Scientist: The target is a toxin from Rhodopseudomonas, possibly just one domain of it: MARKFRLSEQAEADLNSIWRYIASADVRAANGQIDRLTEAMDLLAEAPLAGRARPEFGAQLRSFFLRGYTIFYVVTPGGIEIARVLHERMDIDPADFS

The starting antibody Fv, with its heavy chain (HC) and light chain (LC) each numbered sequentially, is: VH: QVQLQESGPGLVKPSETLSLTCTVSGGSISSSSIFSGWIRQPPGKGLEWIGSIHHSGSTFYNPSLKSRVTISVDTSKNQFSLKMNSMTAADTAVYYCARNYHTFSGSRRLTRENYVDYWGQGTLVTVSS VL: QSALTQPPSVSGAPGQRVAISCTGSSANIGASNGVHWYQQLPRTAPKLLIYGNNKRPSGVPDRFSGSQSGTSASLVITGLQPEDEADYFCQSGDSSGYSFVFGTGTKVTVL

Here is the predicted structure of the unmutated complex.
């Protein structure tokens, strides 16, 4: 079928944390942000080179910025694997991708 | 072998406040995807979700009950609690504490999964004069 | 939020197959939420039986299976055994992303 994205365990935890943070004030906004991130992941699966290469954090790692969050992913034969989804104000460390 | 145990009074007078505590053993309530929750079942009837809390303090309540429900957590004791104001005879039920997961999974379309993986034994709360 | 609709009861003889339907709407099952199932033996607490539509926790026999399609889900018990006599509840989330919506419950009777 079409190309797909797959979430790592850390990316699942990241999405849960993002949802909880926003939902404490506004559940509709929380759901909206997750939907936008999902749409971006689906588009990146179809066009994996749309993000920027980030070899300083890991070989083959790429990133894509969307509305205060950065999606970190690697390209796979079937699409992409999402490594992390981090808020723009977080300091990013190579250990975040181990 | 996560275990949940409810504690609190089995009898509450009309108009008073129910207060229950759930003590969790064999697992932490502080995990990222774990919510601590309360569910009730009137005798001979179905299940009704009351609300859930994440250890970070985020709370979520059944809209039909939220005006009179407060759920809190004490991570140092691995416990969480329920307070329900203005009890009536219609609130007579078995009250279960619950360990819930909330997570995202999928490969093109994320599915939001909220389910209970462990239930307490339940405690009957009767509202009577 | 409306409860999910289940038949009040189903029955079967030992060894037979029974199926329990769970009917929801576009706002719950149809919004791609997972459907989960709980078994409640007489005078006991519910226990997780199926999660994520079709996944079995450790210790649940493979004669229990689940599926979801559109706005509906189904629990199937094959090789029905006397100890399967219980109430079965389906459960989904809803469009809010945080609610628990339970089914009306089905009593399975083993003849």
């Amino acid at each position: 079928m079409a190309r797909k994205f797959r979430l790592s365990e850390q990316a699942e935890a990241d999405l849960n944390s993002i949802w909880r943070y926003i939902a404490s004030a506004d559940v509709r906004a929380a759901n909206g942000q997750i939907d936008r991130l999902t749409e971006a992941m689906d588009l990146l699966a179809e066009a994996p080179l749309a993000g920027r290469a980030r070899p300083e954090f890991g070989a083959q790692l790429r990133s894509f910025f969307l509305r205060g969050y950065t999606i970190f992913y690697v390209v796979t034969p079937g699409g992409i694997e999402i490594a992390r989804v981090l808020h723009e104000r977080m300091d990013i460390d190579p250990a975040d991708f181990s | 072998q996560v275990q949940l145990q409810e504690s609190g009074p089995g009898l509450v007078k009309p108009s008073e406040t129910l207060s229950l505590t759930c003590t969790v053993s064999g697992g932490s309530i502080s995990s990222s995807s774990i919510f601590s929750g309360w569910i009730r079942q009137p005798p001979g009837k179905g299940l009704e979700w009351i609300g859930s809390i994440h250890h970070s303090g985020s709370t979520f309540y059944n809209p039909s009950l939220k005006s009179r429900v407060t759920i809190s957590v004490d991570t140092s004791k691995n416990q969480f609690s329920l307070k329900m104001n203005s009890m009536t005879a219609a609130d007579t039920a078995v009250y279960y504490c619950a360990r819930n997961y909330h997570t995202f999974s999928g490969s093109r379309r994320l599915t939001r999964e909220n389910y209970v993986d462990y239930w307490g034994q339940g405690t009957l709360v009767t509202v009577s004069s | 939020q409306s409860a999910l609709t289940q038949p009040p009861s189903v029955s079967g003889a030992p060894g037979q197959r029974v199926a329990i339907s769970c009917t929801g709407s576009s706002a719950n099952i149809g919004a791609s939420n997972g459907v989960h199932w709980y078994q409640q033996l007489p005078r006991t607490a519910p226990k997780l039986l199926i999660y994520g539509n079709n996944k079995r926790p450790s210790g649940v026999p493979d004669r229990f299976s689940g599926s979801q399609s559109g706005t509906s889900a189904s629990l199937v018990i094959t090789g029905l055994q006397p100890e399967d006599e219980a109430d079965y509840f389906c459960q989904s989330g809803d469009s809010s992303g945080y609610s628990f919506v339970f089914g009306t419950g089905t009593k399975v009777t083993v003849l």

Colleague: All the structures and changes in binding here come from computation, not measurement.

Scientist: Take HC T103I, in CDR-H3. The starting design has no reliable pose, so we can't say what Thr103 touches. True or false: this swap weakens predicted binding.

Colleague: True, the mutant is predicted to be weaker, and the starting design remains the parent. Isoleucine keeps threonine's branched shape while giving up its hydroxyl, but the mutant has no reliable pose either, so there are no contacts to explain the drop.

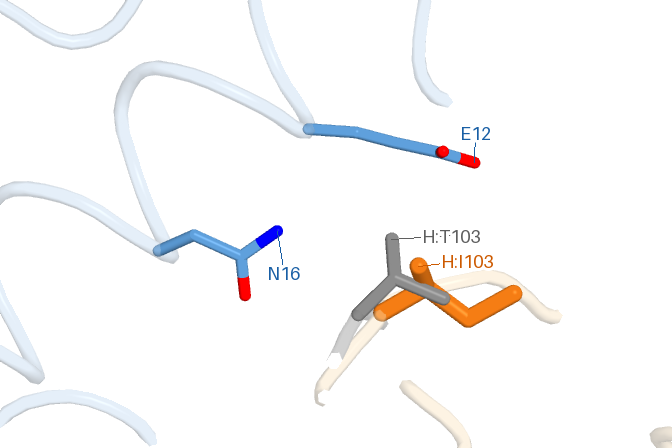
HC T103I near target Glu12 and Asn16, with the old side chain gray, the new one orange and target residues blue, as in all the close-ups. Here and below, any dashes link polar atoms that lie close in one sampled model; the text goes by what most predictions agree on, which may be fewer bonds.

Scientist: Next door is HC His102, whose contacts are equally uncertain. Should we consider HC H102F a downgrade from the parent?

Colleague: No, it's a predicted upgrade and becomes the parent. A credible pose emerges, in which Phe102 lies against the target's Trp19 and makes a backbone hydrogen bond to its Asn16. That bond needs no particular side chain, so I'd infer that the benefit comes from putting a nonpolar ring beside the tryptophan, where the more polar histidine may fit less well.

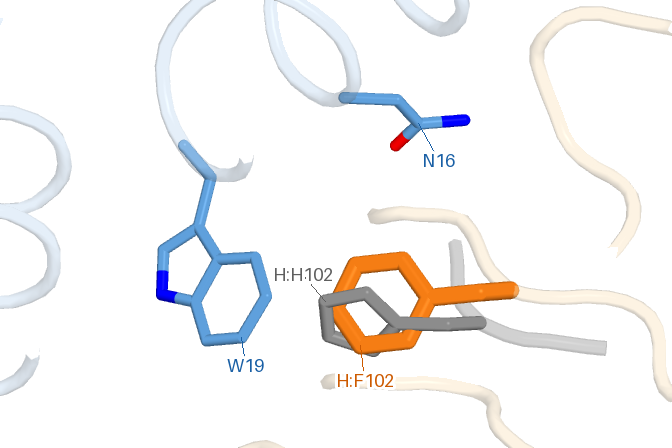
HC H102F with target Asn16 and Trp19.

Scientist: HC Thr59, in CDR-H2, makes no consistent contact with the target. How would binding shift with HC T59A?

Colleague: It would probably strengthen, and we carry the swap forward. Ala59 has no consistent contact either, so the interface doesn't explain the gain. A smaller side chain might let the loop settle differently, but that's a guess.

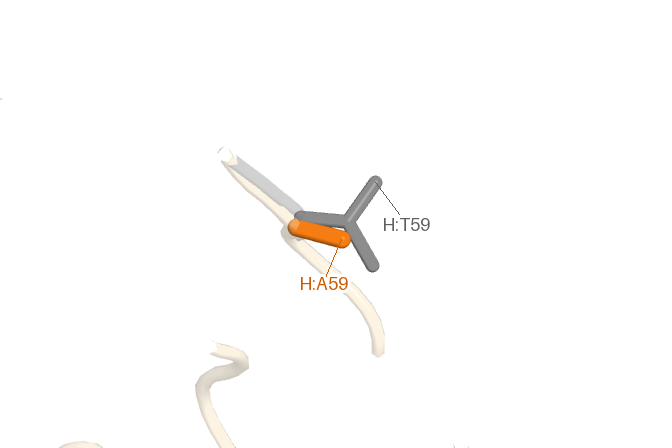
HC T59A, with no target residue close enough to draw.

Scientist: HC Phe104, in CDR-H3, rests against the target's Leu15, Asn16, Trp19 and Ile34. Does HC F104E weaken or strengthen binding?

Colleague: It weakens predicted binding by a large margin, so the parent stays. The mutant no longer has a dependable pose. Leu15, Trp19 and Ile34 form a hydrophobic patch on the target's helices. Glutamate would take away the ring covering that patch and put a charge where little could compensate for its lost water.

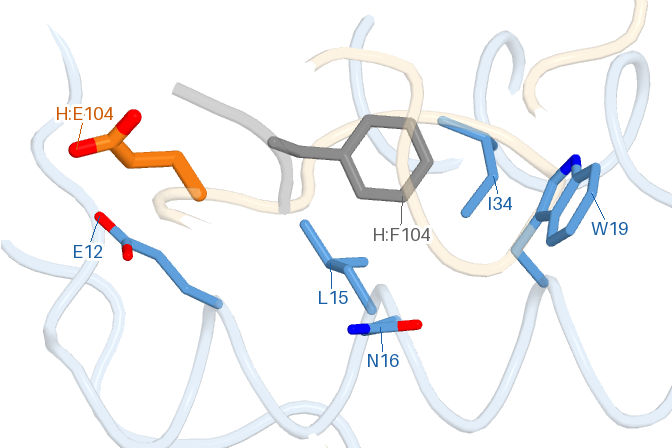
HC F104E laid onto the parent's pose, with target Glu12, Leu15, Asn16, Trp19 and Ile34.

Scientist: In CDR-H1, HC Phe35 leans on the target's Arg20. Which better describes the HC F35W mutant, a stronger binder than the parent or a weaker one?

Colleague: A stronger one in the predictions, and it's the new parent. Trp35 keeps the contact with Arg20 and also reaches the target's Trp19, while HC Phe60 picks up a contact with target Val27. The larger indole ring probably helps by spanning the neighboring arginine and tryptophan, both of which pack well against an aromatic face.

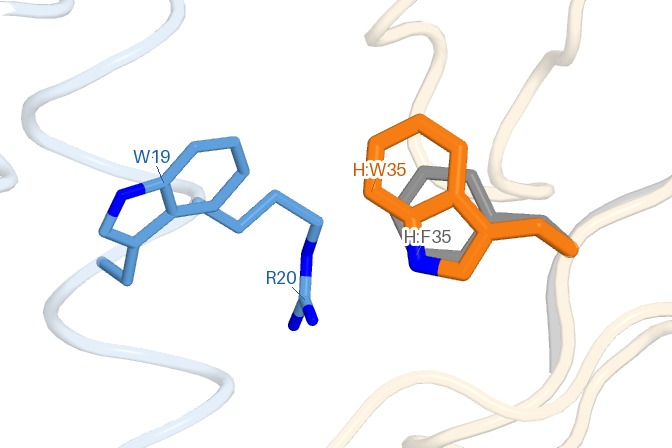
HC F35W with target Trp19 and Arg20.

Scientist: In this parent, HC Phe104 covers the target's Leu15, Trp19 and Ile34. True or false: HC F104L makes a weaker binder.

Colleague: True, it's predicted to be much weaker, and we keep phenylalanine. Leu104 makes a backbone hydrogen bond to target Asn16 but loses the packing on the patch. HC Thr103 gains a hydrogen bond to target Glu12, yet other links disappear: the hydrogen bonds from HC Ser32 to target Arg20 and from HC Ser33 to Asn16, and the salt bridge from HC Arg108 to target Asp42. Being hydrophobic apparently isn't enough. Leucine may lack the reach and flat surface to seat the loop.

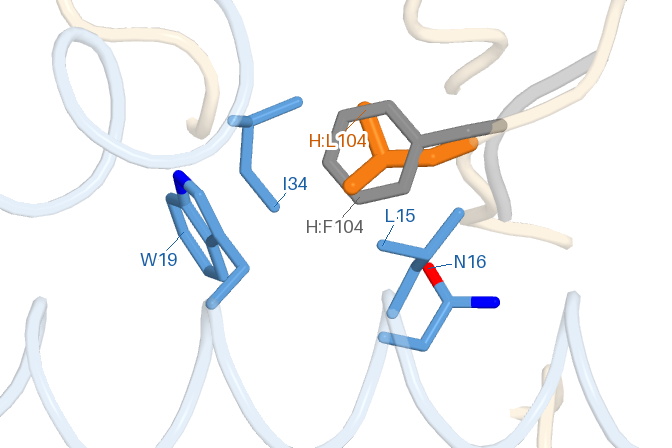
HC F104L with target Leu15, Asn16, Trp19 and Ile34.

Scientist: HC Ser58, in CDR-H2, only grazes the target's Arg20. Would HC S58H count as a downgrade?

Colleague: Yes, a predicted downgrade, so the parent is unchanged. His58 does pack against Arg20, and HC Leu110 gains a contact with target Leu7, but the salt bridge between HC Arg108 and target Asp42 is lost. The bulkier residue may nudge the whole pose. Extra contact at one spot needn't improve the overall fit.

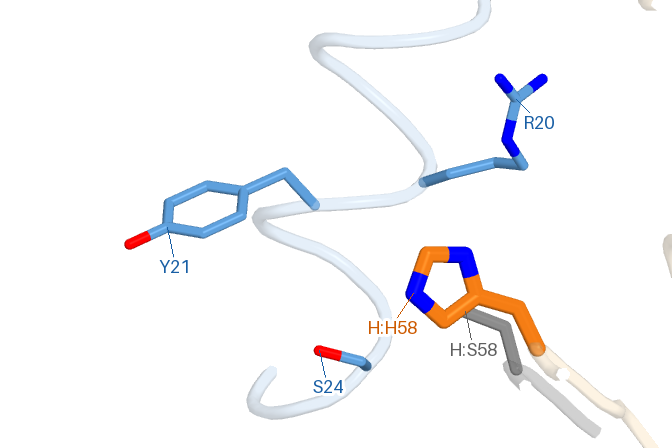
HC S58H with target Arg20, Tyr21 and Ser24.

Scientist: HC Ser32, in CDR-H1, has a backbone hydrogen bond to the target's Arg20. What would happen to binding with HC S32W?

Colleague: It would likely weaken sharply, so serine stays. No trustworthy pose remains. My inference is that this part of the loop runs too close to the target helix to accommodate an indole, and making room disrupts the surrounding contacts.

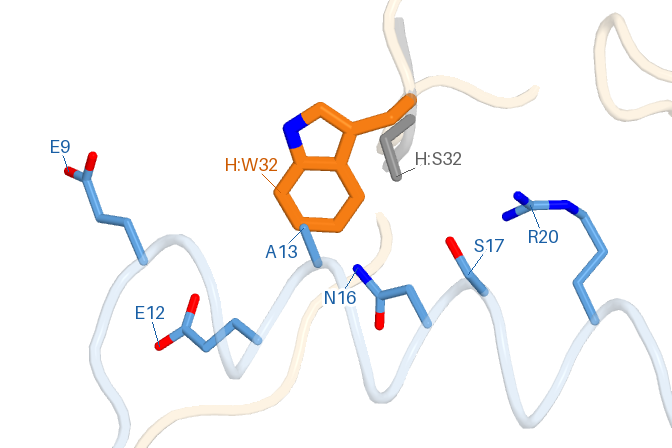
HC S32W laid onto the parent's pose, with target Glu9, Glu12, Ala13, Asn16, Ser17 and Arg20.

Scientist: Back to HC Phe104, on the target's Leu15, Trp19 and Ile34. Does HC F104Y strengthen binding or weaken it?

Colleague: It weakens it in the predictions, though less severely than glutamate or leucine did, and we don't keep it. Tyr104 still meets Leu15 and Ile34 but loses Trp19. HC Leu110 gains target Leu7, and HC Arg108 loses its salt bridge to target Asp42. The ring seems to preserve part of the fit, while the added hydroxyl may be too polar or too bulky for this patch.

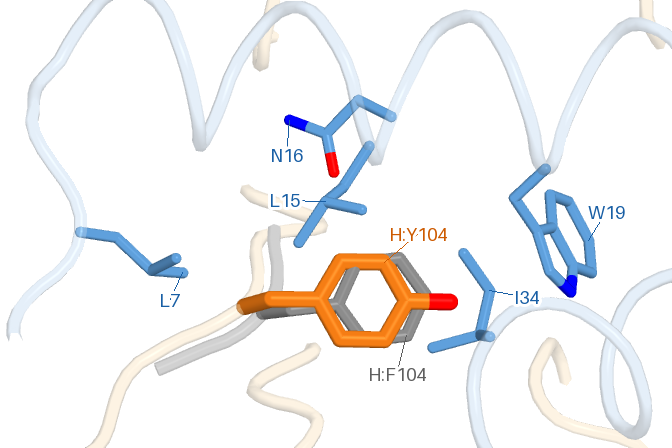
HC F104Y with target Leu7, Leu15, Asn16, Trp19 and Ile34.

Scientist: Consider HC Arg108 itself, in CDR-H3. Besides pairing with target Asp42, it lies along Lys4 on a strand of the target. Is the HC R108Y mutant a stronger or a weaker binder than the parent?

Colleague: A weaker one by prediction, so arginine stays. Tyr108 still packs on Lys4 and forms a backbone-to-backbone hydrogen bond with target Phe5, while HC Ser107 loses its own such bond to Phe5. HC Thr103 and Phe104 gain hydrogen bonds to target Asn16, and Phe104 packs against it too. The loop seems to rearrange, and the new contacts may not make up for losing arginine's charge and flexible reach.

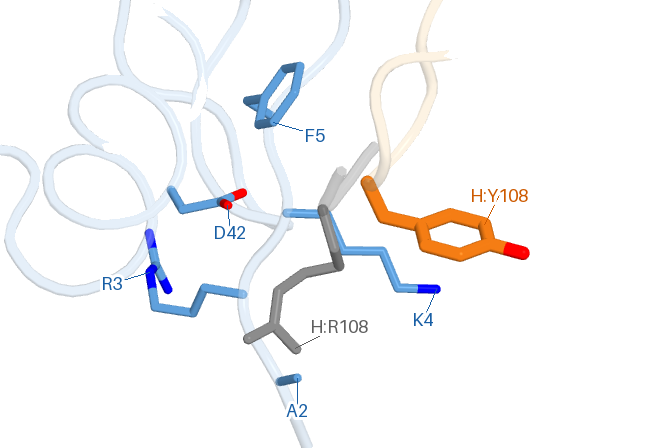
HC R108Y with target Ala2, Arg3, Lys4, Phe5 and Asp42.

Scientist: Now HC R108Q, replacing that same arginine at target Lys4 and Asp42. True or false: it makes binding weaker.

Colleague: True, it's expected to bind less well, and the parent stands. Gln108 keeps the Lys4 packing and hydrogen-bonds to the backbone of target Arg3. However, a neutral amide can't form a salt bridge, and HC Ser107 again loses its backbone bond to target Phe5. A flexible polar side chain appears to be an incomplete substitute.

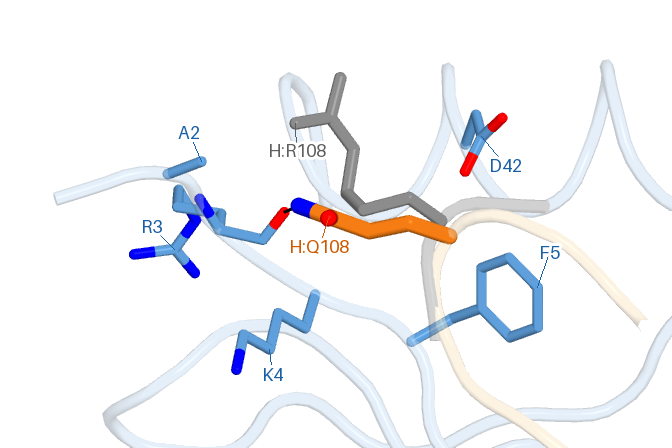
HC R108Q with target Ala2, Arg3, Lys4, Phe5 and Asp42.

Scientist: And HC R108F, with the parent's arginine still touching target Lys4 and Asp42? Is that a step down?

Colleague: Yes, the predictions make it a step down, and it isn't carried forward. Phe108 packs on Lys4 but offers Asp42 no charge. HC Phe104 gains packing on target Asn16, and HC Arg112 gains a hydrogen bond to target Asn31. Meanwhile, HC Ser32 loses its bond to target Arg20, and HC Ser107 comes away from Lys4. All these replacements retain the Lys4 packing, so that contact alone doesn't seem to account for arginine's advantage.

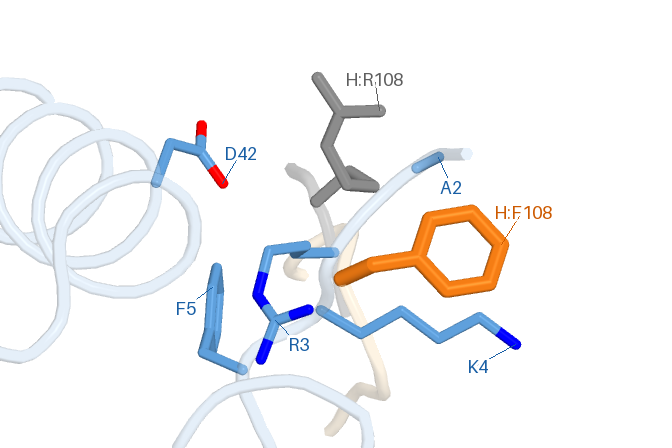
HC R108F with target Ala2, Arg3, Lys4, Phe5 and Asp42.

Scientist: LC Phe100, in CDR-L3, has no lasting contact with the target. How would LC F100L shift binding?

Colleague: It would probably strengthen it, and this mutant becomes the parent. Leu100 has no lasting contact either, but HC Arg112 gains a hydrogen bond to target Asn31. The smaller side chain might let CDR-H3 sit differently against the light chain. That bond also appeared with HC R108F, which fared worse, so it's no guarantee of improvement.

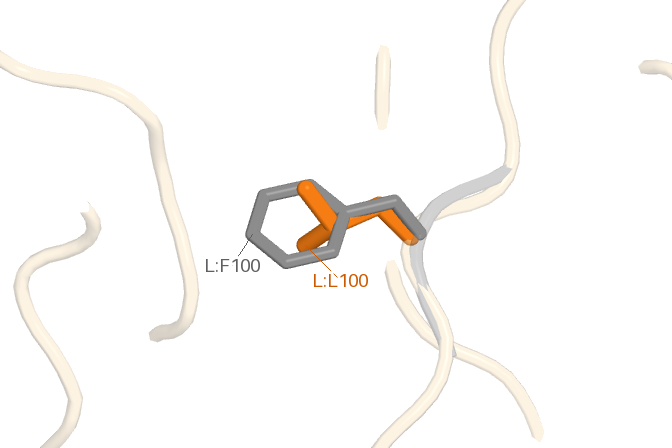
LC F100L, with no target residue near enough to show.

Scientist: HC Ser32 still has its backbone hydrogen bond to the target's Arg20. Does HC S32T weaken or strengthen binding?

Colleague: Neither. Predicted binding holds about steady, so we stay with the parent. Thr32 keeps the bond to Arg20 and adds packing against target Asn16, without a clear benefit. The position seems to have room for an extra methyl group, though not for tryptophan's rings.

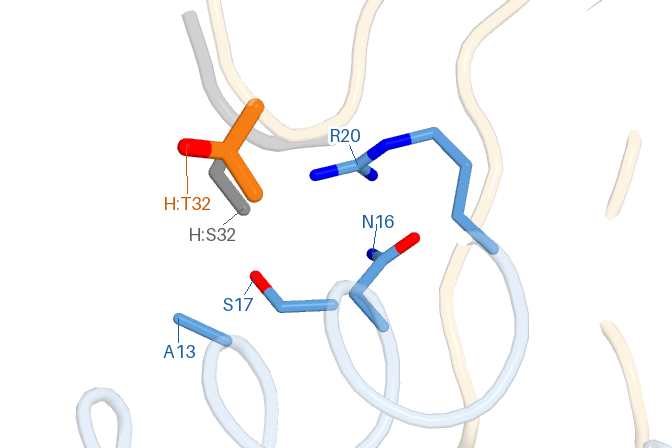
HC S32T with target Ala13, Asn16, Ser17 and Arg20.

Scientist: In the current parent, HC Arg108 packs on target Lys4, but the salt bridge to Asp42 no longer shows. Would you call the HC R108A mutant a stronger or a weaker binder?

Colleague: A weaker one, as modelled, so arginine remains. Ala108 only brushes the target's Lys4, Phe5 and Asp42, and is probably too short to pack properly. Arginine thus wins even without a clear salt bridge. It may combine useful length with a looser attraction to Asp42, but the contacts don't settle that.

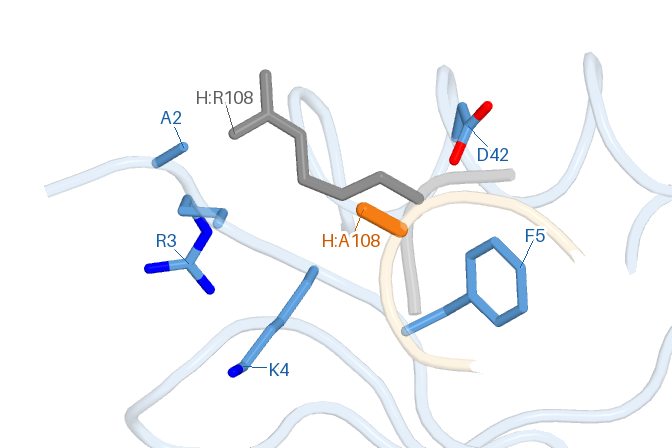
HC R108A with target Ala2, Arg3, Lys4, Phe5 and Asp42.

Scientist: Which design comes out best overall?

Colleague: The one carrying HC F35W+T59A+H102F and LC F100L. It's predicted to bind far better than the starting design, although confidence in its interface is only moderate.

Its sequence is: VH: QVQLQESGPGLVKPSETLSLTCTVSGGSISSSSIWSGWIRQPPGKGLEWIGSIHHSGSAFYNPSLKSRVTISVDTSKNQFSLKMNSMTAADTAVYYCARNYFTFSGSRRLTRENYVDYWGQGTLVTVSS VL: QSALTQPPSVSGAPGQRVAISCTGSSANIGASNGVHWYQQLPRTAPKLLIYGNNKRPSGVPDRFSGSQSGTSASLVITGLQPEDEADYFCQSGDSSGYSLVFGTGTKVTVL

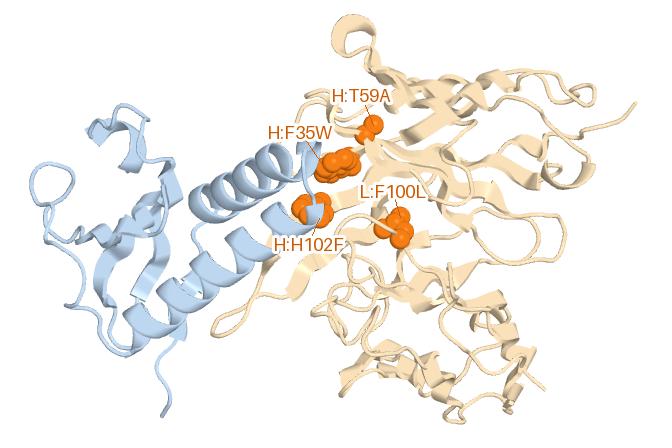
The whole final complex, with the target pale blue, the binder pale orange and the side chains that differ from the start as orange spheres.

Scientist: So what does this target want from a binder?

Colleague: The predictions favor aromatic side chains around the target's Trp19. HC Phe102 packs on it, HC Trp35 spans it and Arg20, and HC Phe104 covers it along with Leu15 and Ile34. HC Phe60 extends that surface to target Ala23 and Val27, and LC Tyr98 also meets Val27, though neither was varied.

Polar contacts surround this core. HC Ser32 and His54 hydrogen-bond to target Arg20, HC Ser33 to Asn16, and HC Arg112 and LC Ser95 and Ser96 to Asn31. At the target's strand, HC Ser107 pairs with the backbone of Phe5, HC Leu110 packs on Phe5 and the helical Thr38, and HC Arg108 lies along Lys4, where it outperforms every replacement tried.

The predictions also favor small residues near target Arg20: serine or threonine at HC 32, and serine over histidine at HC 58. Away from direct contact, they prefer alanine at HC 59 and leucine at LC 100, for uncertain reasons. Above all, they argue against a bulky ring at HC 32 and against giving up HC Phe104, where a charged or smaller aliphatic side chain costs heavily and even tyrosine falls short.